# Side chains at the interface of a nanobody and a GATA-type domain protein

The target is a GATA-type domain-containing protein from Acidobacteriota, and the sequence used here may be a single domain of it. The site spans a helical region, the loop that follows it, and nearby strands and loops, offering a nanobody a mix of hydrophobic surface, exposed backbone and charged side chains. All structures and binding effects described here are computed rather than measured.

Target sequence: MAKSYYVGMELEAPCGRCKGETRHRIHTITDGTPERLICNSCGSVHKFRPERPAKPEAAPRAPRMATQAAPKPTASPSRFQELMIAEQAGAKAQPYSAAQRWDEGMWMDHPSFGLGRVQRRASRKVEVLFREGLKTLISA

Starting nanobody: QLQLVESGGGLVQAGGSLRLSCTASGSADRFGWFRQGPGKEREFVAVILKRGSSIYYVDSVKGRFTISRDNAKNTLYLQMNSLKSEDTAVYYCAAFDNYRPLRQYWGKGTRVTVSS

Residues are numbered sequentially along each chain, not by an antibody scheme. In the starting model, the nanobody's R30, F96 and Q104 meet the target's G90 to A93 stretch, while its Y56 to D59 segment lies against target F80, Q81, M84 and I85. Each variant is made from, and compared with, the best design so far, called the template.

1. What does F96A do to the complex? The nanobody's F96 rests its ring on target G90 and A91. With alanine in its place, computed binding goes down sharply, and the model cannot place the binder reliably. Glycine and alanine leave the target's backbone accessible to a broad, flat side chain, and a methyl group probably covers too little of it.

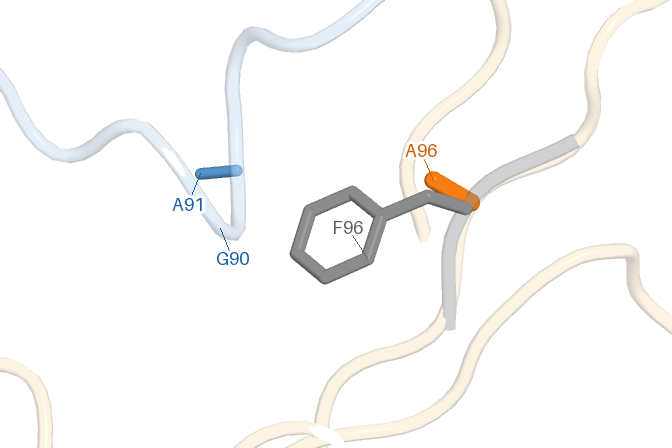
F96A is shown beside target G90 and A91, with the old side chain in gray, the new one in orange and the target's residues in blue. Dashes in these pictures mark polar contacts in a single prediction; the description keeps to bonds found in a majority of the models.

2. How do R30L and S54Y fare together? Binder R30 hydrogen-bonds to the backbone of target G90 and A93, lies against A93 and forms a salt bridge with D109, whereas binder S54 only grazes target G114. The pair is computed to be unfavorable and yields no dependable structure. Leucine cannot make arginine's polar contacts, which is a plausible cause, though the tyrosine may contribute.

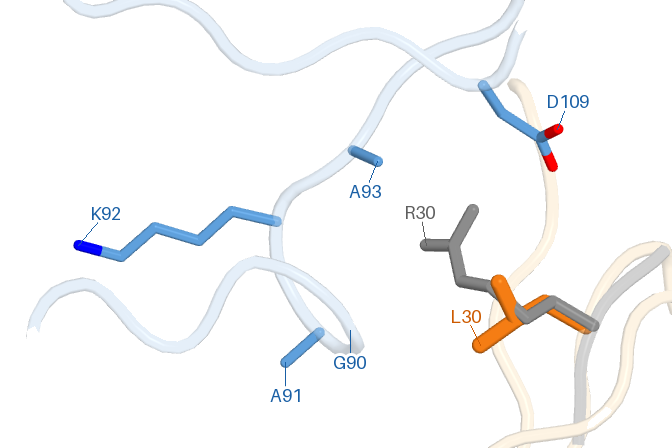
R30L is overlaid on the template's pose, near target G90, A91, K92, A93 and D109.

3. What about a small polar residue at position 96, as in F96S? This again removes the binder ring that covers target G90 and A91. The mutation is predicted to destabilize the complex greatly, leaving the binding geometry uncertain. Serine's hydroxyl apparently cannot make up for the lost nonpolar surface.

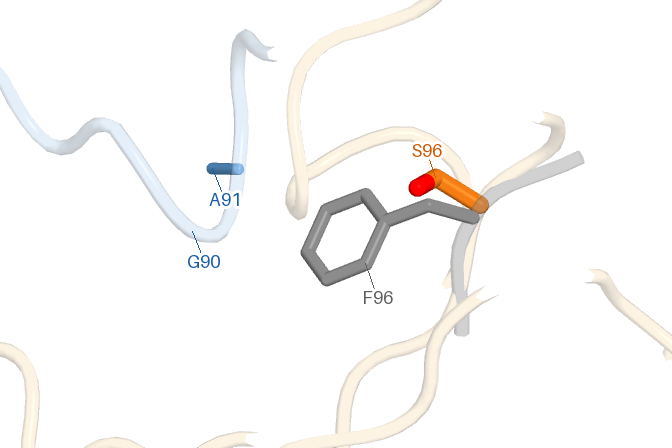
F96S is overlaid on the template's pose, next to target G90 and A91.

4. Does Y99G make a difference? Y99 sits in the nanobody's CDR3 loop and has no consistent contact with the target. Computed binding goes up, and this variant becomes the template. G99 has no regular partner either, so contacts do not explain the gain. Glycine may let the loop take a more suitable shape.

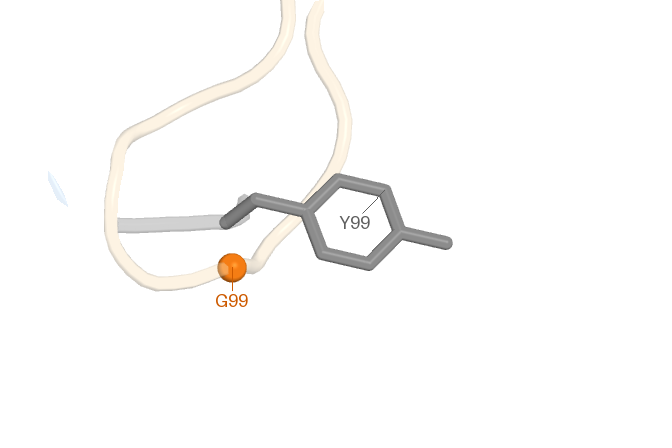
Y99G is shown with no target residue close enough to be drawn.

5. What happens when F96I is paired with N98Y? In the template, binder F96 touches target A91, and binder N98 leans on target P95. The combination is computed to be strongly unfavorable, with no reliable pose. Isoleucine is hydrophobic but branched, so it may fit poorly where a flat ring lay, although its effect cannot be separated from that of the bulkier residue at 98.

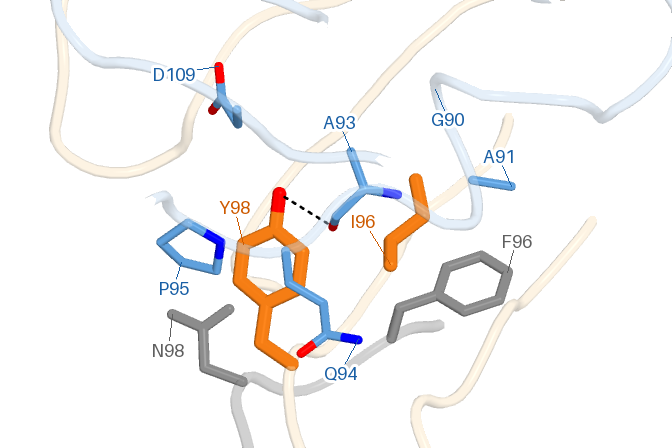
N98Y and F96I appear with target G90, A91, A93, Q94, P95 and D109.

6. How does the complex respond to I55E with L102N? Binder I55 hydrogen-bonds through its backbone to target R131, and binder L102 only brushes target A91, K92, A93 and P95. The pair is predicted to stabilize the complex greatly, and both mutations enter the template. E55 keeps the backbone bond, while N102 hydrogen-bonds to target Q94 and to the backbone of A91, K92 and A93. Elsewhere, binder R30 and F44 gain packing against target G90 and I85, respectively, while binder F34 and L49 lose theirs with target A91 and D109. An amide suits exposed backbone, making N102 the likelier source of the gain, but neither mutation is tested alone.

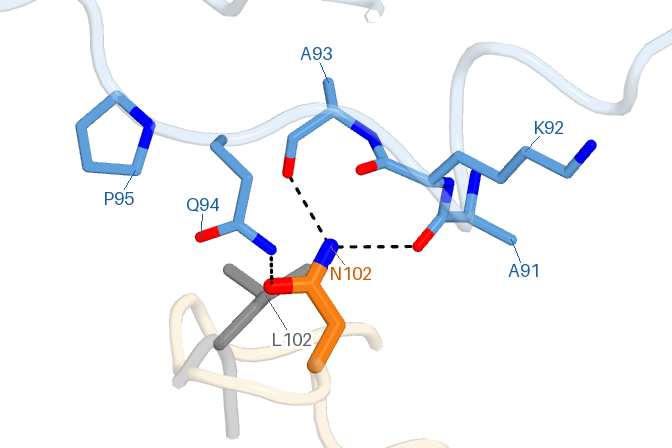
L102N is shown alongside target A91, K92, A93, Q94 and P95.

7. What follows from removing a side chain with N98G? The nanobody's N98 sits against target P95. The mutation is computed to be favorable and is carried forward. G98 makes only glancing contact with target A93, Q94 and P95, the pose shifts, and binder N102 gives up its bond to the target's A93 backbone. These contacts do not account for the improvement, which may come from extra room or backbone freedom in the loop.

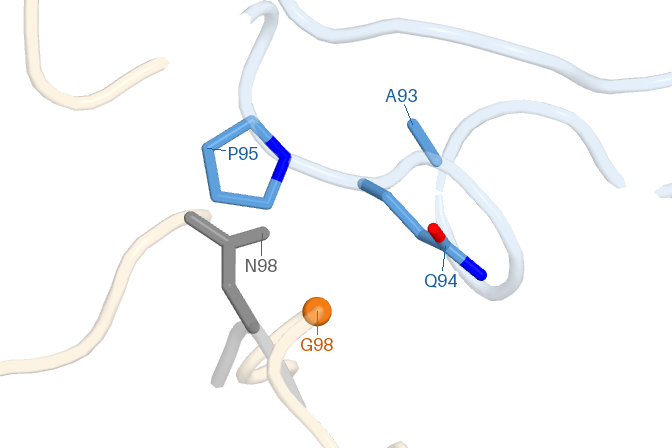
N98G is shown near target A93, Q94 and P95, with the earlier binder laid onto the new pose.

8. How does an aromatic ring do at the same spot, with G98F? The template's G98 just skims target A93, Q94 and P95. Computed binding goes down steeply. F98 does pack against all three, but the binder moves and its N102 loses the hydrogen bond to the target's K92 backbone. The ring probably pushes the loop out of a better arrangement.

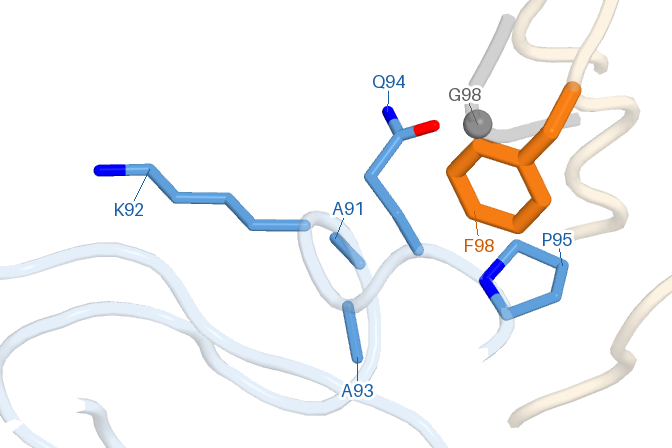
G98F appears with target A91, K92, A93, Q94 and P95.

9. And what of G98Y, whose ring carries a hydroxyl? It replaces the same binder glycine, in light contact with target A93 to P95. The mutation is predicted to destabilize the complex, though less severely than phenylalanine. Y98 lies against target P95 and D109 and hydrogen-bonds to D109. The pose shifts, packing rearranges around binder R30, F34 and F44, and binder N102 again loses its bond to target K92. The new hydrogen bond may repay part of the cost of fitting in a ring.

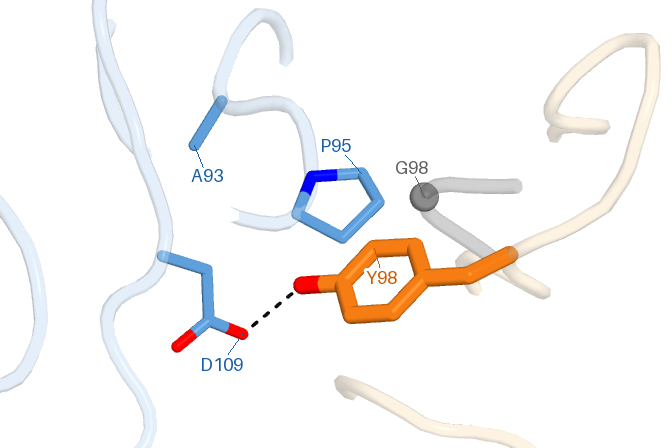
G98Y is shown near target A93, P95 and D109, with the earlier binder laid onto the new pose.

10. Does the charge removed by D97N matter? Binder D97 has no lasting contact with the target. Computed binding is essentially unchanged, and the template keeps its aspartate. Although the pose shifts, N97 also finds no steady partner, suggesting that this charge matters little to the interface.

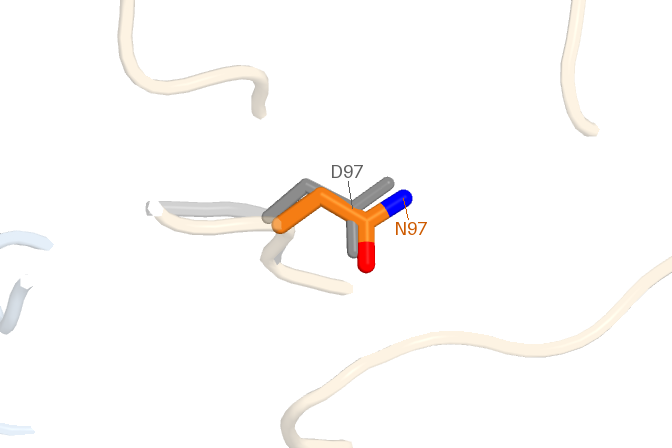
D97N is shown without target residues, as none lies close enough to draw.

11. What is the effect of combining R30H and L49N? Binder R30 links the target's G90 and A93 backbone to its D109, while binder L49 nestles against target D109, G114 and L115. This variant is computed to be highly unfavorable, and its placement is uncertain. Histidine is shorter than arginine and mostly neutral, and asparagine is much more polar than leucine, so either mutation or both could be responsible.

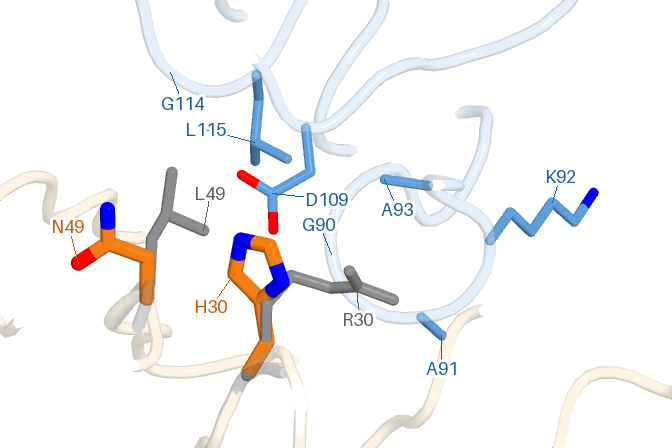
R30H and L49N are overlaid on the template's pose, with target G90 to A93, D109, G114 and L115.

12. What does S54E do beside a positive charge on the target? The nanobody's S54 is in faint contact with target G114 and R131. Computed binding goes down. E54 forms a salt bridge with target R131 and the pose shifts, so the new contact alone does not explain the result. An exposed ion pair may gain too little to offset shedding water and repositioning the binder.

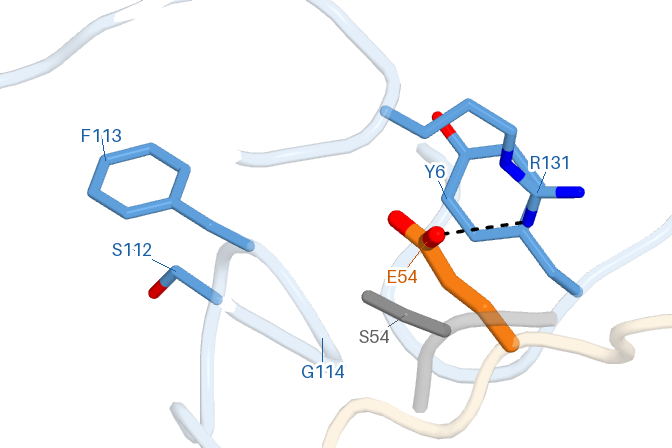
S54E appears among target Y6, S112, F113, G114 and R131.

13. How does Y56Q affect the interface? Binder Y56 fits against target F80, M84, L115 and R131 and hydrogen-bonds to the L115 backbone. The mutation is predicted to destabilize the complex severely, and no trustworthy pose emerges. Glutamine can form hydrogen bonds, but it probably cannot fill this largely hydrophobic patch as the ring does.

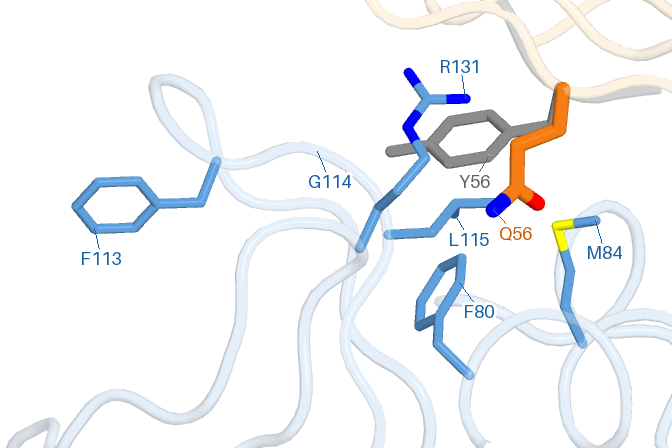
Y56Q is overlaid on the template's pose, with target F80, M84, F113, G114, L115 and R131.

14. What if arginine leaves one position and appears at another, through R30G and N102R? Binder R30 engages target G90, A93 and D109, and binder N102 bonds to the target's K92 backbone. Computed binding goes far down, and the model settles on no clear arrangement. The net charge is unchanged, which suggests that the placement of these polar groups matters, though the loss cannot be assigned to either mutation.

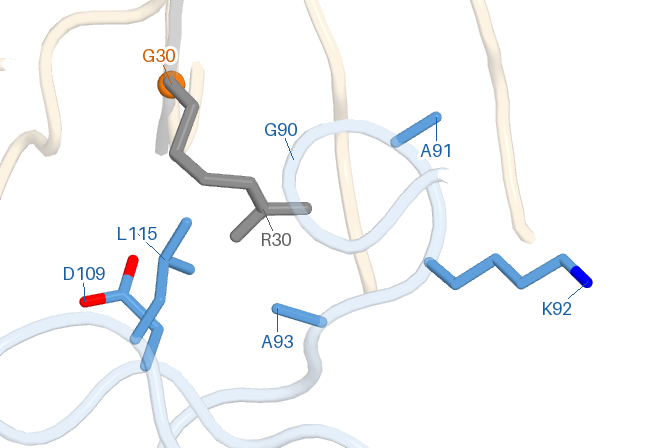
R30G is overlaid on the template's pose, near target G90 to A93, D109 and L115.

15. How does R30G behave alongside L49F? In the template, R30 holds the target's G90 and A93 backbone and pairs with D109, and L49 covers target D109, G114 and L115. The pair is computed to be very unfavorable and gives no well-defined complex. Glycine removes all of the arginine's side-chain interactions, and phenylalanine may crowd the space that leucine occupies. Their separate effects are unknown.

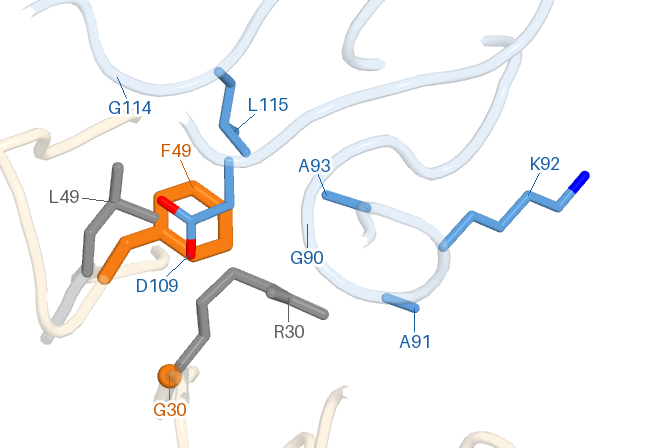
L49F and R30G are overlaid on the template's pose, with target G90 to A93, D109, G114 and L115.

The best design overall is variant 7, which carries I55E, N98G, Y99G and L102N. Its computed binding is far above that of the starting nanobody, and its interface is predicted with confidence.

Final nanobody: QLQLVESGGGLVQAGGSLRLSCTASGSADRFGWFRQGPGKEREFVAVILKRGSSEYYVDSVKGRFTISRDNAKNTLYLQMNSLKSEDTAVYYCAAFDGGRPNRQYWGKGTRVTVSS

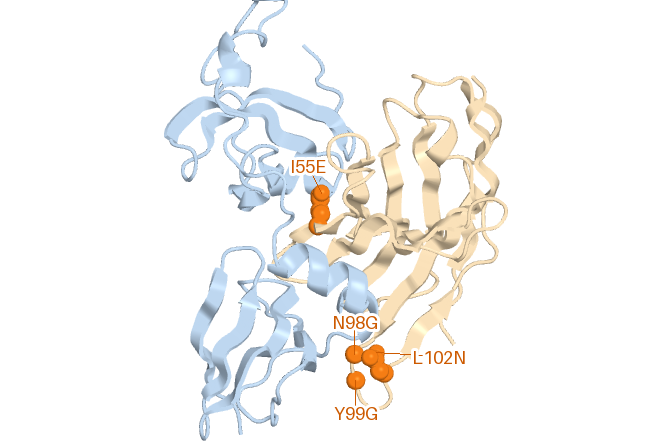
The whole final complex is shown with the target in pale blue, the binder in pale orange and the side chains that differ from the start as orange spheres.

Against this target, the predictions favor two aromatic anchors on the binder: Y56 against target F80, M84, L115 and R131, and F96 against target A91. Single mutations support both. They also favor a long, positive R30 that reaches the target's loop backbone and D109, an aliphatic L49 over target G114 and L115, and a small amide at 102 bonded to the target's K92 backbone, although the evidence for these three comes from paired mutations. Around them in the final model, binder E55 hydrogen-bonds to target H27, binder F44 and V58 cover target I85, and binder Y57, D59 and K62 hydrogen-bond to target Q81.

In CDR3, the predictions favor glycine at 98 and 99, and they treat aspartate and asparagine alike at 97. They argue against shrinking either aromatic anchor or giving up R30. They also argue against a ring at 98 or glutamate at 54, both of which add contacts yet lower computed binding.